Designing a nanobody against Halanaerobium glutaredoxin

Target, glutaredoxin from Halanaerobium: MSLIGKIKNMINQKKIIYSSEVCSDCQLAEKFFKNNKIDIEIKHIENQENRKELKKRHGKVLVPTIILGNDKFIGFEQNKDMIKKKLNL

Starting nanobody, numbered sequentially along the chain: QVQLVETGGGSVQAGDSLTLSCAASERLSSSSDVGWYRQVPGKEREPVAALFASFGTTNYADSVEGRFTISRDNAKNTMYLRMSSLKPEDTAVYYCAAVHVSRDGYYRFYWGQGTQVTVSS

A model of the two together, with the target as the first chain:
Amino acid sequence: MSLIGKIKNMINQKKIIYSSEVCSDCQLAEKFFKNNKIDIEIKHIENQENRKELKKRHGKVLVPTIILGNDKFIGFEQNKDMIKKKLNL
Amino acid sequence: QVQLVETGGGSVQAGDSLTLSCAASERLSSSSDVGWYRQVPGKEREPVAALFASFGTTNYADSVEGRFTISRDNAKNTMYLRMSSLKPEDTAVYYCAAVHVSRDGYYRFYWGQGTQVTVSS
């Protein structure tokens, strides 16, 4: 596998959720990932570095923001069907 | 843009009660989630209480459960944290927070400026 192919594989396996303890849609998303045994990095925006990172992407702190490989979903319930499809569920 | 302003902080003795208020500059939707955080210098803000509007439930940190009560008055656009049986370890800056759905359909997270609560032994 080429170096470029290795980098593409790492990007395609990237799973991150920017989440908040005070966010019902975030709690639904985290529960969904846990129940389906999806290995996803949870970045709580209560942490300043996570909040800064998220704000750079949108100028605002939008929760949940879900990264699945090259796809980005803002909001969980409104994107649930597409998230399921992306995850082959 | 929503602004949240906390009031009601102050210095009290251990065992006392104190109620914090949080006024929002714009009407929050009834589906907005609201919460309270606290921060001790040198540490990250930690969640204390949350009111999940869409679930109709509340959640509390273990350290405050049974002593603190979150509530909101949608007509006054105000959120509250009633704190009883206060302990020195409750000393912190308290921040209210909201996750507000705007007209564009996105949930935005806001915090207030904070109010100091100091509990002496």

All structures and binding effects here are computed estimates that only experiments could confirm.

1. Is the nanobody a worse binder after F109R than the starting design? Result: Yes, it is predicted to bind far worse. In the binder's CDR3 loop, Phe109 rests against target Ser20, Ile45 and Val61 and makes a backbone hydrogen bond with Val61. With arginine there, no reliable binding arrangement emerges. A flexible, charged side chain is probably a poor substitute for a ring on this largely nonpolar patch. The starting design remains the current lead.

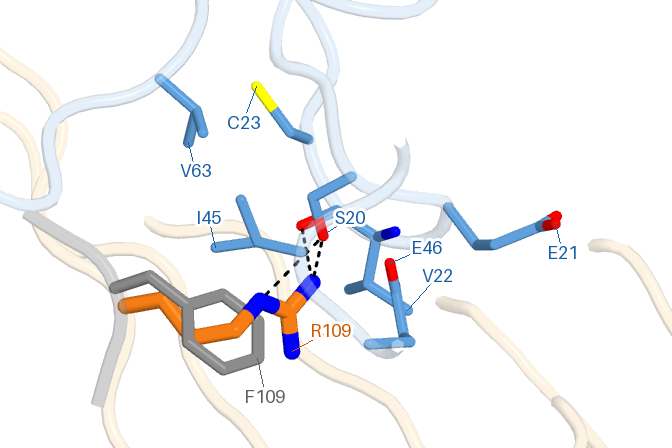
F109R near target Ser20, Val22 and Ile45, with the old side chain gray, the new one orange and target residues blue. In every panel, a dashed line is a polar contact in that particular model; the text counts only contacts that most of the models share.

2. Is the D33S+G35Q+F109G candidate worse at binding than the current lead? Result: Yes, it is predicted to be much worse. Binder Asp33, in CDR1, hydrogen-bonds to the backbone and side chain of target Ser24, while Gly35 grazes target Val22. The candidate changes both, removes the Phe109 ring, and cannot be placed on the target with confidence. Any of the edits could be responsible, and none is kept.

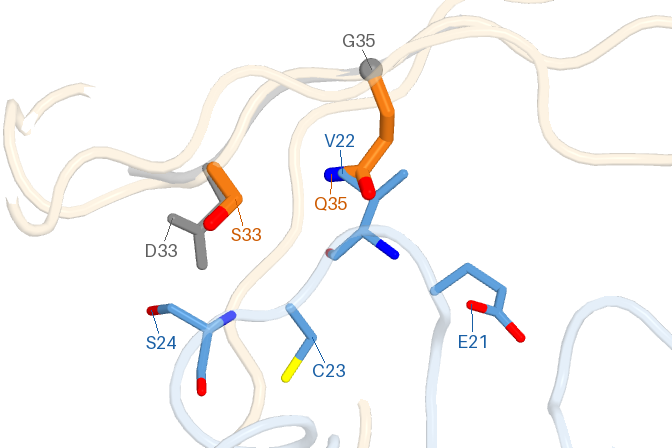
D33S+G35Q laid onto the earlier design's pose, beside target Glu21, Val22, Cys23 and Ser24.

3. Would Y107P hurt how the binder sticks to the target? Result: No, it is expected to help a great deal. Tyr107 in CDR3 offers only a backbone hydrogen bond to target Val63. Proline keeps that bond and also nestles against target Val63 and Ile74. Its compact ring plausibly suits these nonpolar residues and may stiffen the loop in a useful shape. Elsewhere, binder Glu44 gains contact with target Asn47, and binder Asp33 loses touch with target Val22. This candidate becomes the current lead.

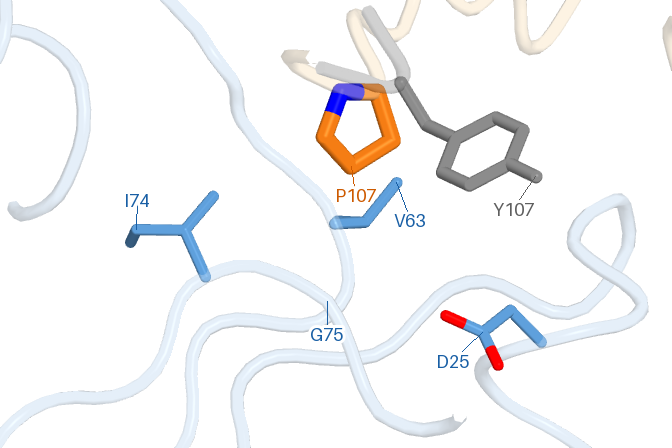
Y107P beside target Asp25, Val63, Ile74 and Gly75.

4. Is D33H+G35I likely to strengthen binding? Result: No, predicted binding is far weaker. The hydrogen bonds from binder Asp33 to target Ser24 disappear, and the nanobody sits differently, with His33 against target Met10 and Ile35 against target Ile7. The shift suggests that the original site cannot accommodate one or both larger side chains. Both edits are dropped.

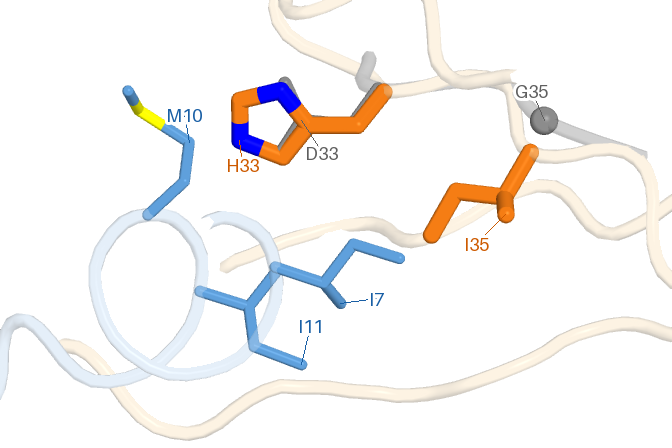
D33H+G35I with the old binder laid onto the new pose, beside target Ile7, Met10 and Ile11.

5. Is F55L+Y106E a gain, a loss or a wash? Result: A predicted gain. In CDR2, Phe55 touches target Ser24, Gln27 and Leu28, whereas leucine here reaches only Ser24. In CDR3, Glu106 trades the tyrosine's contact with target Ile74 for a salt bridge to target Lys60 and contact with Leu62. The new charge pair is the likelier source of the gain, though neither edit is tested alone. Both enter the current lead.

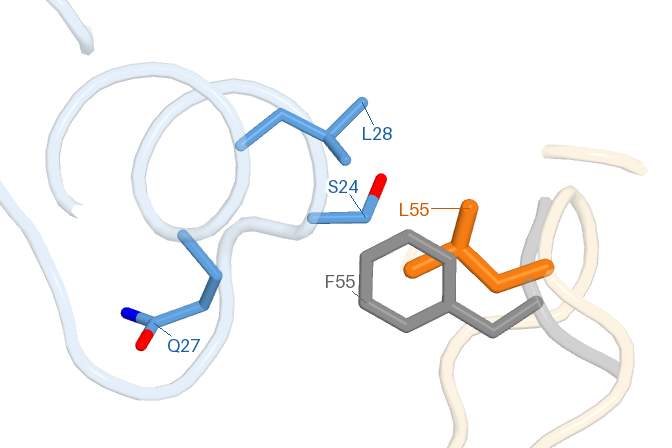
F55L beside target Ser24, Gln27 and Leu28.

6. Does F52M+A97M leave a worse binder than the current lead? Result: Yes, modelled binding is far worse. Phe52 in CDR2 covers target Val22, Cys23 and Ser24, but methionine retains only Val22. At the base of CDR3, Met97 presses on that same valine, which alanine only skims. Losing the ring's broad face, crowding the valine, or both could explain the drop. Neither edit is kept.

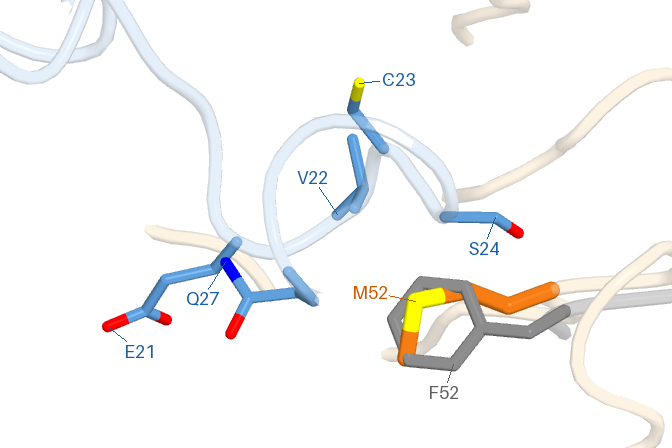
F52M beside target Val22, Cys23, Ser24 and Gln27.

7. Is the D33E+A50I+F52Y candidate worse at binding than the current lead? Result: Yes, it is predicted to be much worse. In the current lead, binder Asp33, Ala50 and Phe52 all face the target stretch from Glu21 to Ser24, with Ala50 just brushing Glu21 and Val22. Enlarging all three leaves no dependable complex. Glutamate may overshoot the hydrogen bonds to target Ser24, or isoleucine may crowd the site, but this candidate cannot separate the effects. The current lead stands.

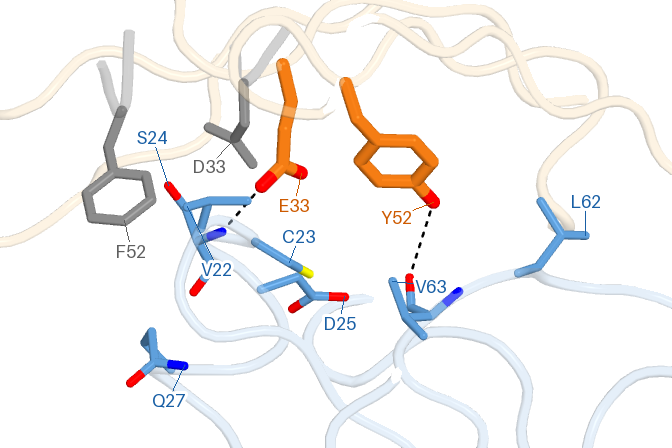
D33E+F52Y beside target Val22, Cys23, Ser24 and Gln27.

8. Would G35V hurt the binder's hold on the target? Result: Yes, it is predicted to hurt badly. Binder Gly35 lies just within reach of target Val22, so a valine might seem to offer a nonpolar partner. Instead, no convincing bound structure is found. The position probably has no room for a branched side chain, and the glycine stays.

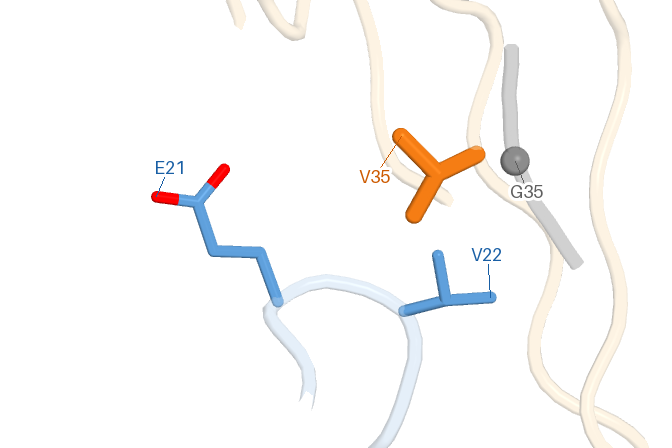
G35V beside target Glu21 and Val22.

9. Is F52Y+V101G+R108L likely to strengthen binding? Result: Yes, stronger binding is predicted. Binder Tyr52 preserves the ring's contacts with target Val22, Cys23 and Ser24, reaches Gln27, and adds a hydrogen bond to the backbone of Glu21. Binder Leu108 stays against target Leu62 while removing a positive charge from beside target Lys60, which may ease repulsion. Binder position 101 has no lasting contact before or after. Binder Val99 also gains contact with target Val22, and binder Pro107 with target Leu62. No single edit can take the credit, and all three join the current lead.

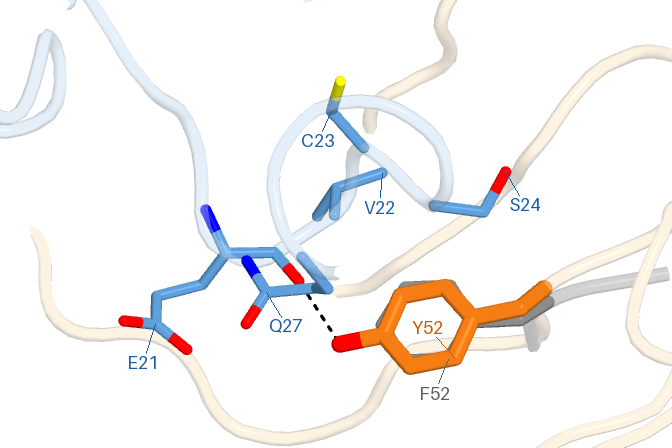
F52Y beside target Glu21, Val22, Cys23, Ser24 and Gln27.

10. Is L55I a gain, a loss or a wash? Result: A predicted wash. Binder Leu55 now lies against target Ser24 and Leu28, while isoleucine makes only glancing contact with Ser24. Since giving up that packing costs so little, it probably contributes little to begin with. The current lead keeps leucine.

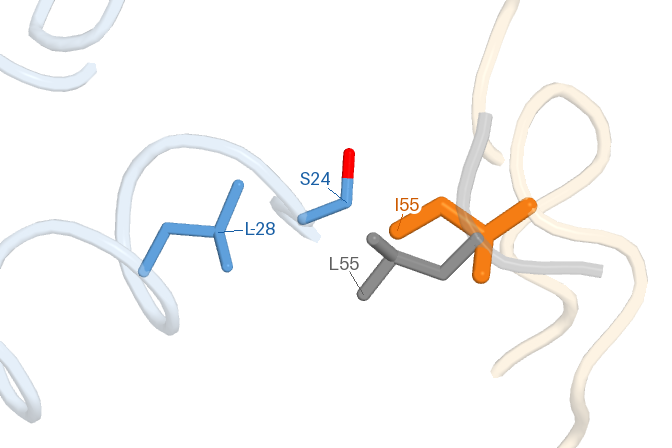
L55I beside target Ser24 and Leu28.

11. Is the nanobody a worse binder after V34L+P107F than the current lead? Result: Yes, it is predicted to bind worse. Binder position 34 hardly meets target Val22 with either side chain. Phe107 keeps the backbone bond to target Val63 and the contact with Ile74, but leans toward Gly75 and Gln78 in place of Leu62 and Val63. Binder Glu106 also loses its salt bridge to target Lys60 and its contact with Leu62. This fits the idea that proline organizes the loop, although V34L may contribute. Both edits are discarded.

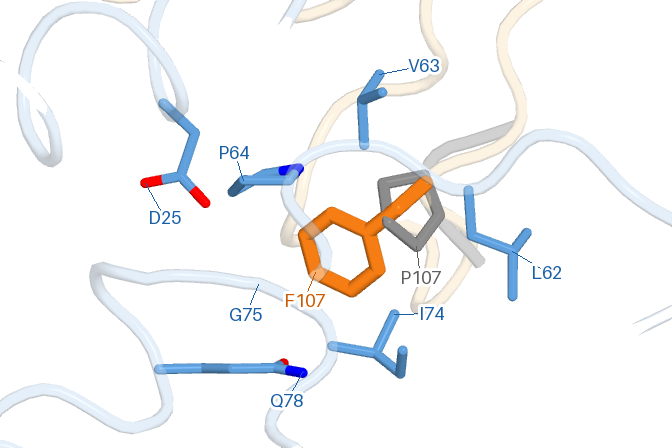
P107F beside target Leu62, Val63, Ile74, Gly75 and Gln78.

12. Is the D33T candidate worse at binding than the current lead? Result: Yes, by a large computed margin. Binder Thr33 still hydrogen-bonds to the backbone and side chain of target Ser24, and its packing shifts from that serine to Val22 and Cys23. Meanwhile, binder Tyr52 and Val99 both lose contact with target Val22. The branched side chain may disturb its neighbours, or aspartate's charge may matter, but the contacts do not fully explain so large a drop. Asp33 stays.

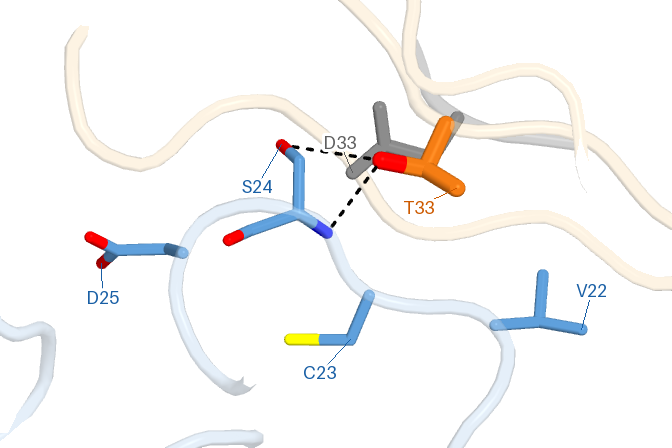
D33T beside target Val22, Cys23, Ser24 and Asp25.

13. Would L55R hurt how the binder sticks? Result: No, no real effect is expected. Binder Arg55 gives up leucine's contacts with target Ser24 and Leu28 and finds no stable partner, perhaps pointing into solvent. As with isoleucine, the position appears tolerant. The current lead is unchanged.

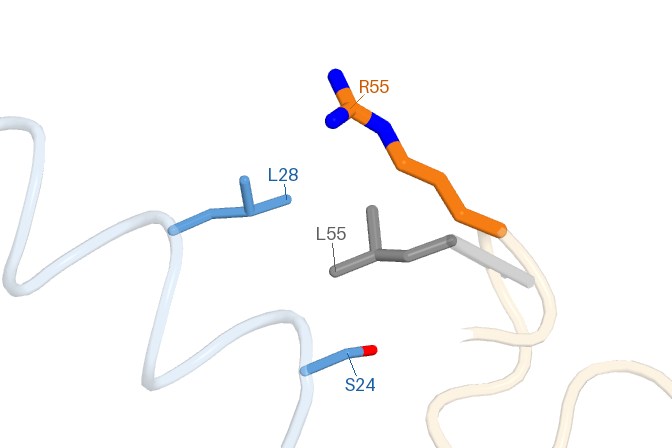
L55R beside target Ser24 and Leu28.

14. Is V99M likely to strengthen binding? Result: No, it is predicted to weaken it greatly. Val99 in CDR3 sits among target Val22, Cys23 and Val63, linking two target loops. Methionine keeps the last two contacts but loses Val22, and binder Pro107 comes away from target Leu62. Both side chains are nonpolar, so the likely problem is shape, with the longer one unsettling a snug fit. Valine is retained.

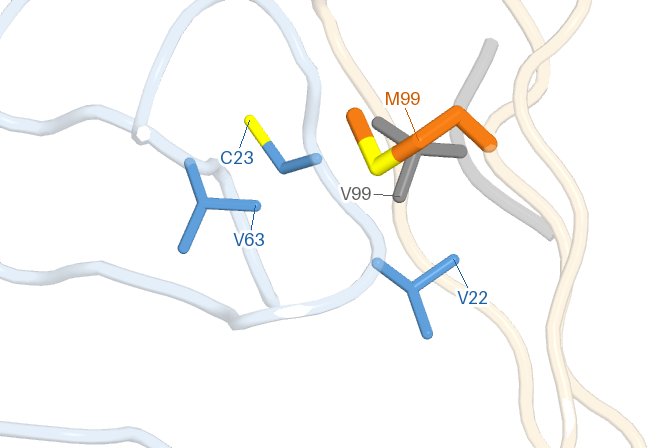
V99M beside target Val22, Cys23 and Val63.

15. Is D33Y+L108M a gain, a loss or a wash? Result: A large predicted loss. The edits replace binder Asp33, which bonds to target Ser24, and binder Leu108, which touches target Leu62, and no trustworthy complex results. Given the sensitivity seen with D33T, the bulky tyrosine is the stronger suspect, though L108M is not tested alone. Neither is carried forward.

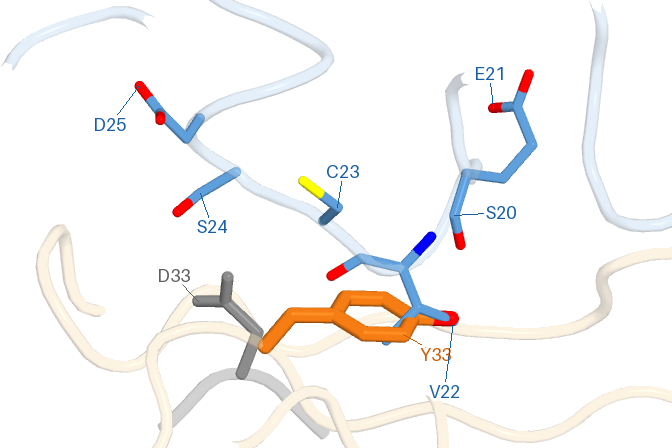
D33Y laid onto the earlier design's pose, beside target Val22, Cys23, Ser24 and Asp25.

16. Does D33F leave a worse binder than the current lead? Result: Yes, predicted binding is far worse. A phenylalanine side chain cannot make the hydrogen bonds that binder Asp33 forms with target Ser24, and the candidate has no well-defined position on the target. With no other edit involved, this suggests that the site rejects a large nonpolar ring. The current lead keeps aspartate.

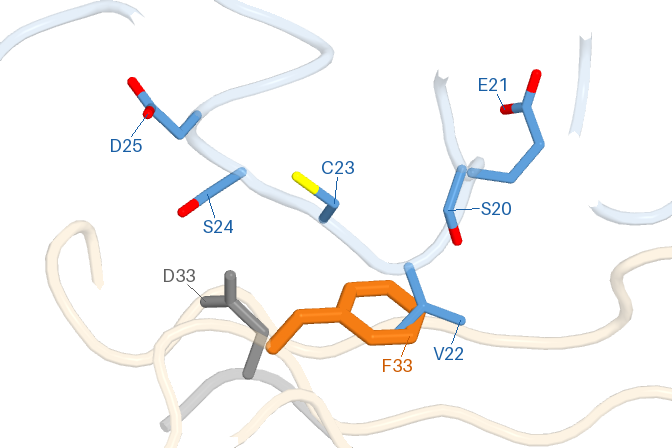
D33F laid onto the earlier design's pose, beside target Val22, Cys23, Ser24 and Asp25.

The best design overall is candidate 9, which carries F52Y+F55L+V101G+Y106E+Y107P+R108L and is predicted to bind far better than the start, with a confidently modelled interface.

Its sequence: QVQLVETGGGSVQAGDSLTLSCAASERLSSSSDVGWYRQVPGKEREPVAALYASLGTTNYADSVEGRFTISRDNAKNTMYLRMSSLKPEDTAVYYCAAVHGSRDGEPLFYWGQGTQVTVSS

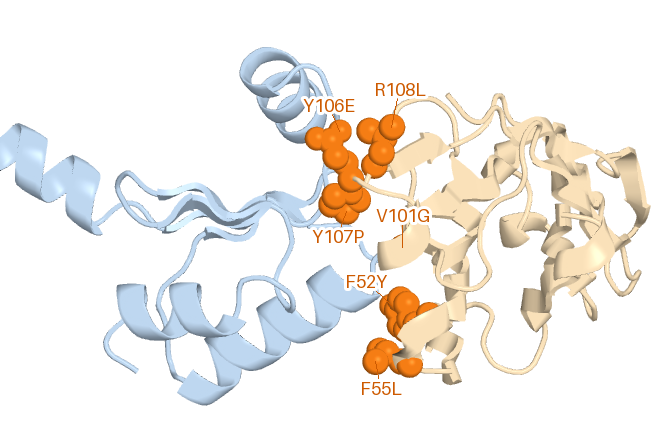
The whole final complex, with the target pale blue, the binder pale orange and side chains that differ from the start as orange spheres.

The predictions favor a binder that grips two stretches of this target. Along target Glu21 to Ser24, they favor aspartate at binder position 33, hydrogen-bonded to Ser24, and an aromatic ring at 52, where tyrosine can also bond to the target backbone. A compact valine at binder position 99 links this stretch to the second, target Lys60 to Val63.

There, binder Pro107 and Phe109 combine backbone hydrogen bonds with nonpolar packing, and the proline is the only improvement shown in isolation. Near target Lys60, the favored design has an acidic residue at 106 and an uncharged one at 108, though each arrives with other edits. Binder framework residues Tyr37, Glu44, Pro47 and Trp111 extend the interface, reaching target residues that include Glu21, Glu46, Asn47 and Arg51, but no candidate tests them.

Binder position 55 tolerates leucine, isoleucine or arginine about equally. Elsewhere in the binder, the predictions argue against replacing Asp33, even with a residue that keeps its hydrogen bonds, against adding bulk at Gly35 or Val99, and against giving up Pro107 or the Phe109 ring.